Scientist: The target is UPF0235 protein DCW68_06425 from Alphaproteobacteria: MMFTPTNNGLRFMVKLTPKGRKNALCGTISSPEGGEILKASVTAAPEDGKANEALIRLLSDSWDIPRATFCLTSGATSRLKGLFISGNPQALIGQAEGWPKISPGSKRK

The starting nanobody, numbered sequentially, is: QVQLQESGGGLVQPGGSLRLSCAASGSPISEGVVGWYRQPPGKQREWVATITRSGSTLYADSVKGRFAISRDNAKNTVYLQMNDLKPEDTAVYYCNAYIRRQNSWGQGTQVTVSS

Computed backbone of the complex, before any changes:
Amino acid sequence: MMFTPTNNGLRFMVKLTPKGRKNALCGTISSPEGGEILKASVTAAPEDGKANEALIRLLSDSWDIPRATFCLTSGATSRLKGLFISGNPQALIGQAEGWPKISPGSKRK
Amino acid sequence: QVQLQESGGGLVQPGGSLRLSCAASGSPISEGVVGWYRQPPGKQREWVATITRSGSTLYADSVKGRFAISRDNAKNTVYLQMNDLKPEDTAVYYCNAYIRRQNSWGQGTQVTVSS
Repeated sequence: MMFTPTNNGLRFMVKLTPKGRKNALCGTISSPEGGEILKASVTAAPEDGKANEALIRLLSDSWDIPRATFCLTSGATSRLKGLFISGNPQALIGQAEGWPKISPGSKRK
Repeated sequence: QVQLQESGGGLVQPGGSLRLSCAASGSPISEGVVGWYRQPPGKQREWVATITRSGSTLYADSVKGRFAISRDNAKNTVYLQMNDLKPEDTAVYYCNAYIRRQNSWGQGTQVTVSS
């Protein structure tokens, strides 16, 4: 499972590739800690804040969730990022079962 | 509307076991995401375990290997088997269900782990 419920939302991890060819979700990889890490690519530069903002926009657009519900919890200057989605955890898990992990066209790598 | 009733709490010695039950009425639990939260004395409510619609299970790190969440669709009930209980597991345990876009909480059941 990619998402970890908390008291007030979901935590998850993203491995972000900045300066990529396109803004895309690229599937998941296994973590040694027993979870899954979402891979994502954004075209934005890795400069402080730009790639992180592009990642949040990509997630918001891909999952149809307001950008304001996302918060970067770790990895501001790291390619491995911790994120948080605020809301009722059980409701979010129910919605997340329908969220794509691969953007259209990403399969043509 | 979904109504949830917890049961199975009580006083137990460290190392002991309890099984909590969360009986649902009004909608099938097979259609929902159901979980357990707990509120230790003087602390905020914290997540314990979740079972998804597909039957996948998730656990907080503090309870992995000791607690097991399961579901009986015929009885419309979710269980929390708690083994190797420790004093820090003392809390009011709440069932939470998200079924058909409706979020419901039980009233809680007290679990006390003490010598």

Colleague: All structures here are computed rather than measured, as is every verdict on whether a change helps, harms or preserves binding.

Scientist: What does changing the nanobody's threonine 50 to glutamate do?

Colleague: It gives a predicted loss. This adds a negative charge to CDR2, but neither version settles into a reliable pose, so contacts can't explain the result. The starting sequence remains the working design.

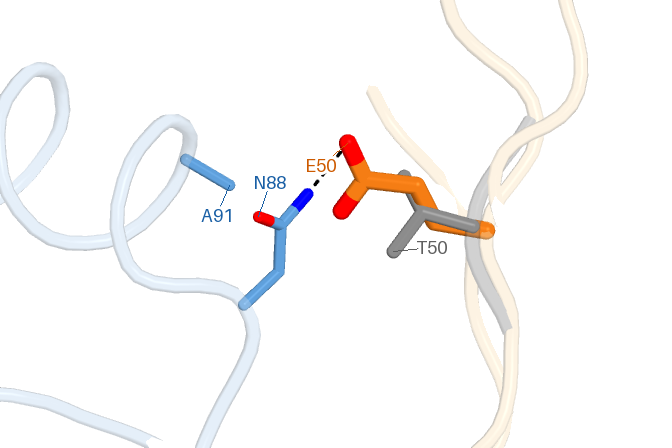
Threonine 50 to glutamate near target Asn88 and Ala91, with the old binder overlaid on the new pose (old side chain gray, new orange, target blue). In every panel, a dashed line is a polar contact in that particular model; a bond that most other predictions lack is treated as absent in the text.

Scientist: And threonine 52 to lysine, in the same loop?

Colleague: Predicted affinity is lower. With this long, positive side chain the nanobody's placement is still uncertain, and the change is dropped.

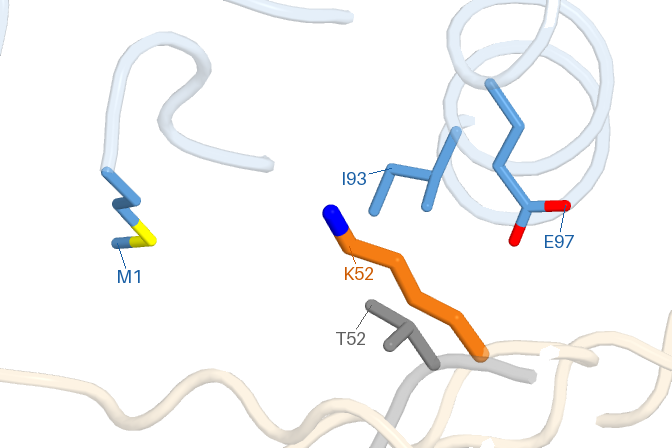
Threonine 52 to lysine, with target Met1, Ile93 and Glu97.

Scientist: What about asparagine 103 to leucine, in CDR3?

Colleague: That brings a large predicted gain, and becomes the working design. A well-defined complex appears, with Leu103 resting against the target's Asn88. Replacing a polar amide with a hydrophobic side chain probably gives the loop a surface it can bury there.

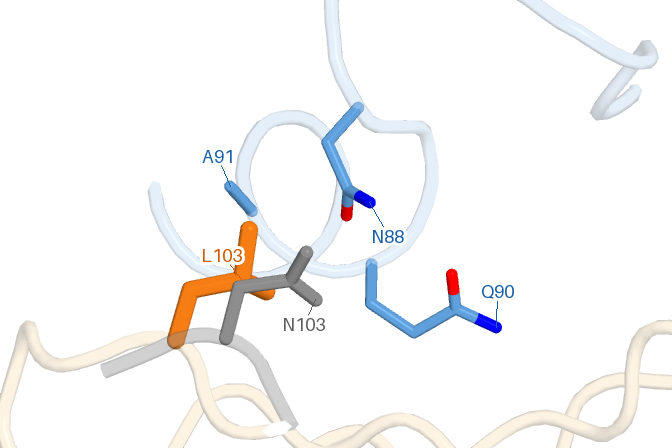
Asparagine 103 to leucine, with target Asn88, Gln90 and Ala91.

Scientist: Suppose we change valine 33 to leucine, in CDR1, and leucine 103 to phenylalanine.

Colleague: The pair underperforms in silico and is discarded. Residue 33 shifts from the target's Gln90 and Ile93 to Ile93 and Gly94, while Phe103 reaches Ala91 as well as Asn88. New hydrogen bonds form elsewhere, but those from the binder's Arg53 to Gly94's backbone and from its Asn96 to Asn88 disappear. The added bulk may displace the nanobody, though neither change can be blamed alone.

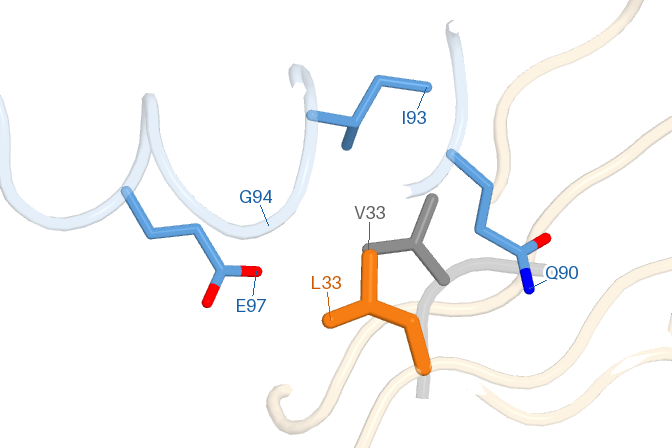
Valine 33 to leucine, with target Gln90, Ile93, Gly94 and Glu97.

Scientist: How does tyrosine 98 to phenylalanine fare?

Colleague: It is predicted to weaken binding sharply. Tyr98, in CDR3, lies along the target's helix, against Gln90, Ala91, Gly94 and Gln95. Removing just its hydroxyl leaves no dependable pose. That group seems to matter, although no hydrogen bond is evident to explain why. Tyr98 stays.

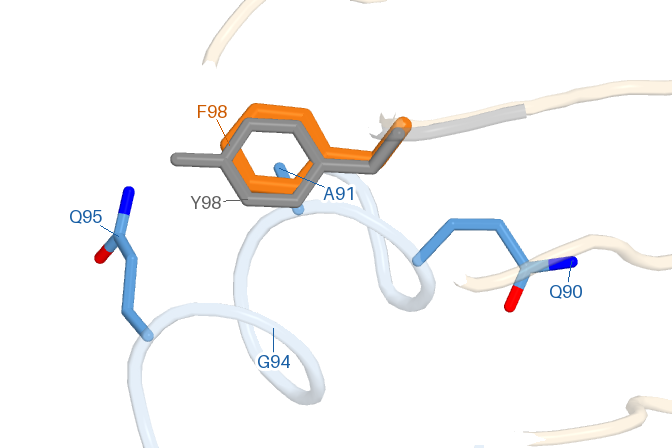
Tyrosine 98 to phenylalanine, with target Gln90, Ala91, Gly94 and Gln95.

Scientist: And isoleucine 29 to valine, in CDR1?

Colleague: A predicted loss, so Ile29 is kept. Neither residue touches the target consistently, and the contacts offer no explanation.

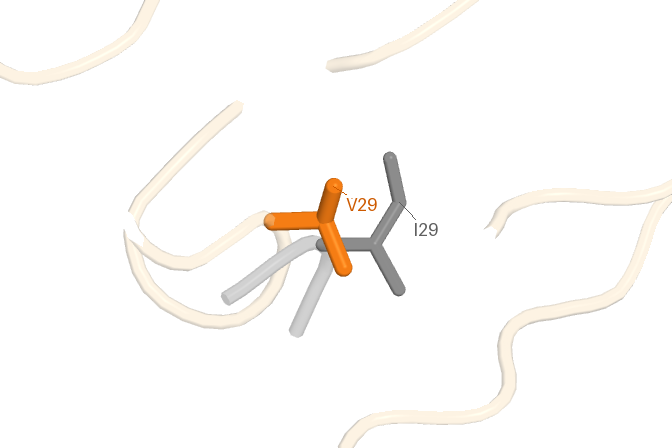
Isoleucine 29 to valine, with no target residue near enough to draw.

Scientist: What happens with serine 56 to tyrosine plus asparagine 96 to glutamate?

Colleague: Predicted affinity is higher, and both enter the working design. In CDR2, Ser56 has no lasting contact, whereas the larger Tyr56 reaches the target's Met1. In CDR3, Asn96 hydrogen-bonds to the target's Asn88, while the longer Glu96 bonds to both Asn88 and Gln90, whose amides suit a carboxylate. Either change could be responsible, and the binder's Tyr37 gives up its contact with Pro89.

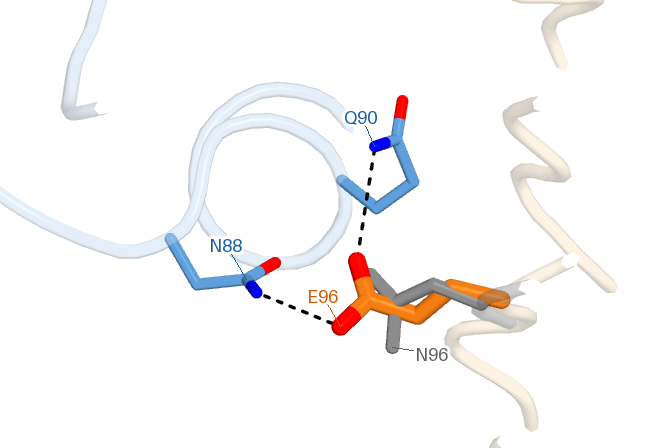
Asparagine 96 to glutamate, with target Asn88 and Gln90.

Scientist: Then leucine 58 to threonine with leucine 103 to alanine?

Colleague: That variant underperforms badly in silico and is set aside. Leu58, in CDR2, touches the target's Met1 and Pro5, and Leu103 touches Asn88. With both shortened, the docking becomes uncertain, plausibly because hydrophobic surface is lost in two places.

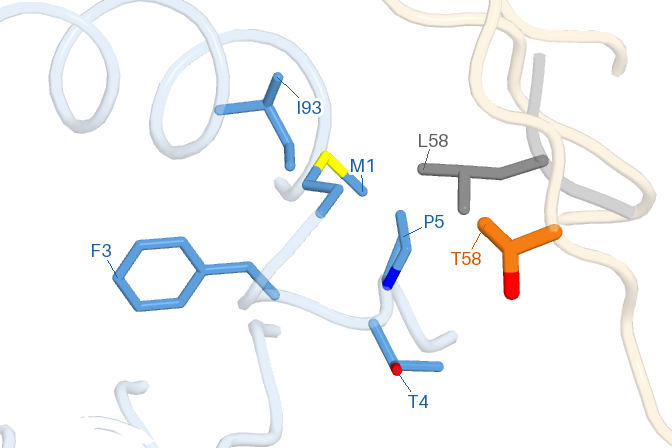
Leucine 58 to threonine, with target Met1, Phe3, Thr4, Pro5 and Ile93.

Scientist: What of valine 33 to threonine and valine 34 to histidine?

Colleague: Together they are predicted to weaken binding, so both valines stay. Thr33 keeps valine's contact with the target's Ile93 but loses Gln90, and residue 34 only grazes Gln90 either way. Gains elsewhere, including a bond from the backbone of the binder's Arg53 to Glu97, apparently don't compensate.

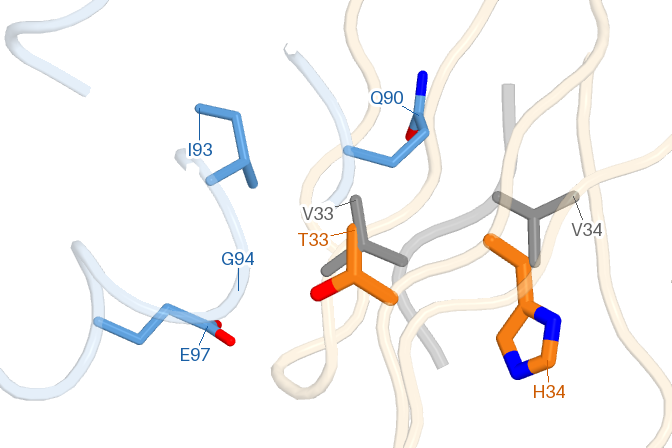
Valine 33 to threonine and valine 34 to histidine, with target Gln90, Ile93, Gly94 and Glu97.

Scientist: And tyrosine 56 to valine alongside glutamate 96 to leucine?

Colleague: The predicted loss is large, and neither is adopted. Valine lacks the reach that takes Tyr56 to the target's Met1, and leucine's side chain cannot make Glu96's hydrogen bonds to Asn88 and Gln90. Either could be why no clear binding mode remains.

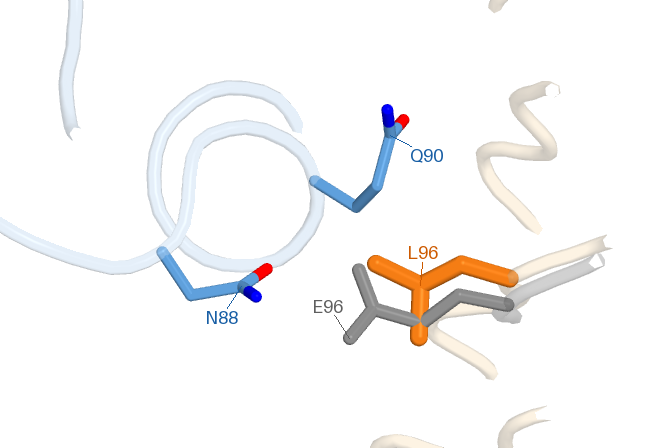
Glutamate 96 to leucine, with target Asn88 and Gln90.

Scientist: How about tyrosine 98 to aspartate?

Colleague: Predicted affinity is far lower, so the working design stands. A short, charged group replaces the ring covering the target's Gln90, Ala91 and Gly94, and the pose becomes unreliable. Polarity alone seems no substitute for tyrosine.

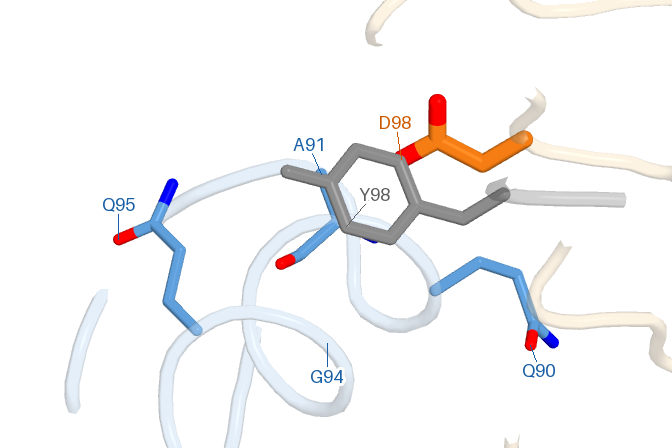
Tyrosine 98 to aspartate, with target Gln90, Ala91, Gly94 and Gln95.

Scientist: What if we change valine 33 to asparagine and arginine 53 to asparagine?

Colleague: Binding is predicted to weaken greatly, and the pair is dropped. Val33 sits against the target's Gln90 and Ile93. Arg53, in CDR2, lies against Gly94 and Glu97, bonding to the former's backbone and forming a salt bridge with the latter. The variant has no settled pose. Losing that charge pair may contribute, but the two effects can't be separated.

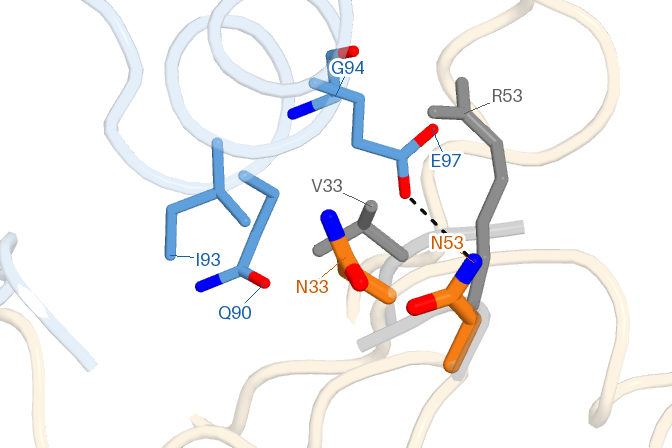
Valine 33 to asparagine and arginine 53 to asparagine, with target Gln90, Ile93, Gly94 and Glu97.

Scientist: And valine 33 to serine with threonine 50 to isoleucine?

Colleague: This outperforms the working design in silico and replaces it. The positions trade roles. Val33 leans on the target's Gln90 and Ile93, whereas Ser33 hydrogen-bonds to Gln90 through backbone and side chain. Thr50 bonds to Gln90, whereas Ile50 nestles against the nonpolar Pro5 and Ile93. The binder's Gly35 and Tyr37 gain bonds to Gln90, and its Thr52 to Glu97, though Arg53 loses its bond to Gly94 and its packing against Glu97. Polar and hydrophobic groups seem better matched, but the credit belongs to the pair.

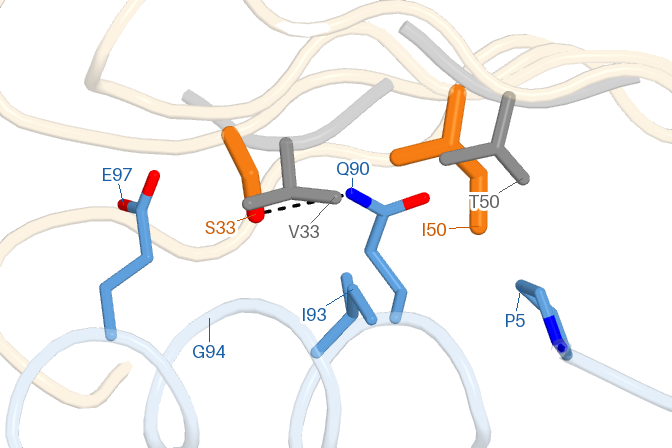
Valine 33 to serine and threonine 50 to isoleucine, with target Pro5, Gln90, Ile93, Gly94 and Glu97.

Scientist: What does tyrosine 98 to threonine do?

Colleague: It produces a steep predicted loss and isn't kept. Threonine has a hydroxyl but is probably too short to span the target's helix from Gln90 to Gln95, and the complex loses definition. Taken with phenylalanine and aspartate, this suggests the ring and its hydroxyl are needed together.

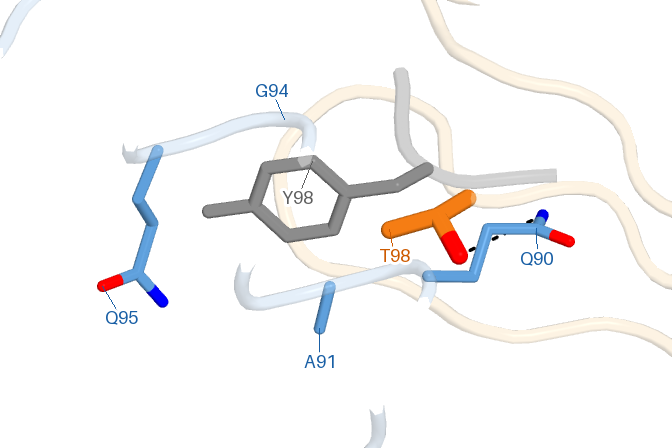
Tyrosine 98 to threonine, with target Gln90, Ala91, Gly94 and Gln95.

Scientist: And valine 34 to methionine with leucine 58 to valine?

Colleague: Predicted affinity is lower, so neither carries forward. Where Val34 merely brushes the target's Gln90, Met34 bonds to it through the backbone. But Val58 keeps only Pro5 of leucine's contacts with Pro5 and Ile93. The binder's Tyr37 also stops pressing on Gln90, and Arg53 loses its backbone bond to Glu97. These losses may outweigh the new bond.

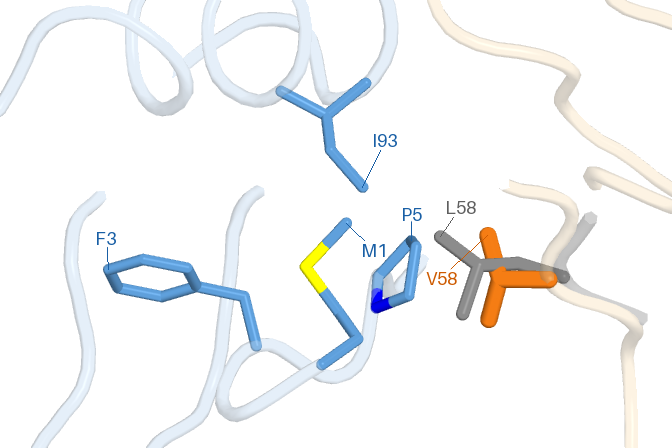
Leucine 58 to valine, with target Met1, Phe3, Pro5 and Ile93.

Scientist: What about serine 33 to leucine and tyrosine 98 to histidine?

Colleague: The variant heavily underperforms in silico and is discarded, with no trustworthy pose. Leucine lacks the hydroxyl that Ser33 offers the target's Gln90, and histidine's smaller ring may not cover the helix as Tyr98 does. Either could account for it.

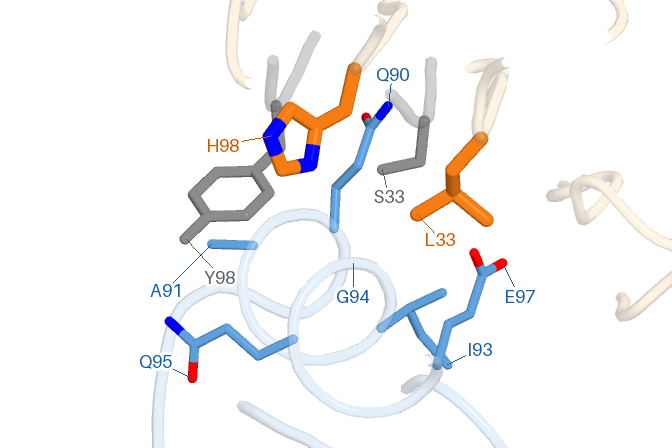
Tyrosine 98 to histidine and serine 33 to leucine, with target Gln90, Ala91, Ile93, Gly94, Gln95 and Glu97.

Scientist: And isoleucine 50 to arginine?

Colleague: That is predicted to weaken binding severely, so Ile50 stays. It fits against the target's Pro5 and Ile93, while the arginine variant finds no convincing placement. This hydrophobic patch probably tolerates charge poorly, consistent with glutamate's earlier predicted loss.

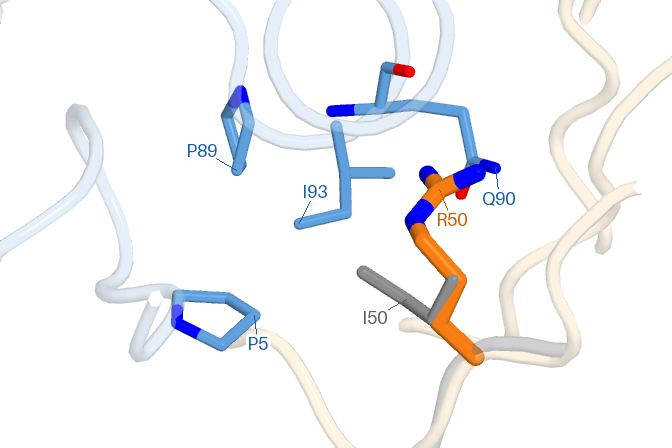
Isoleucine 50 to arginine, overlaid on the earlier design's pose, with target Pro5, Pro89, Gln90 and Ile93.

Scientist: Which design comes out best overall?

Colleague: The one carrying Ser33, Ile50, Tyr56, Glu96 and Leu103, with a confidently modelled interface and far higher predicted affinity than the start: QVQLQESGGGLVQPGGSLRLSCAASGSPISEGSVGWYRQPPGKQREWVAIITRSGYTLYADSVKGRFAISRDNAKNTVYLQMNDLKPEDTAVYYCEAYIRRQLSWGQGTQVTVSS

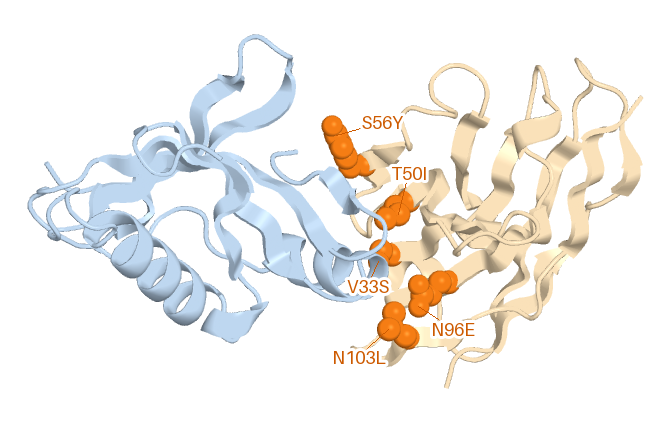
The final complex, with the target pale blue, the binder pale orange and side chains that differ from the start as orange spheres.

Scientist: So what does this target want from a binder?

Colleague: The predictions favor hydrogen-bonding partners around its Gln90, supplied by the binder's Ser33, Gly35 backbone and framework Tyr37. Its Asn88 takes a bond from Glu96, and its Glu97 takes bonds from Thr52, Ser54 and Arg53's backbone.

They also favor hydrophobic cover: Ile50 and Leu58 over the target's Pro5 and Ile93, Tyr56 on Met1, and Leu103 against Asn88, Gln90 and Ala91. Framework Trp47 lies along Pro5 to Asn7, adding hydrogen bonds. Along the helix from Gln90 to Gln95, they favor tyrosine at binder position 98 over every replacement tried.

They argue against charge at binder position 50, lysine at 52 and valine at 29. On the weaker evidence of paired changes, they also discourage shortening the leucines at 58 and 103, adding bulk at 33 or 34, and giving up Arg53 or Glu96.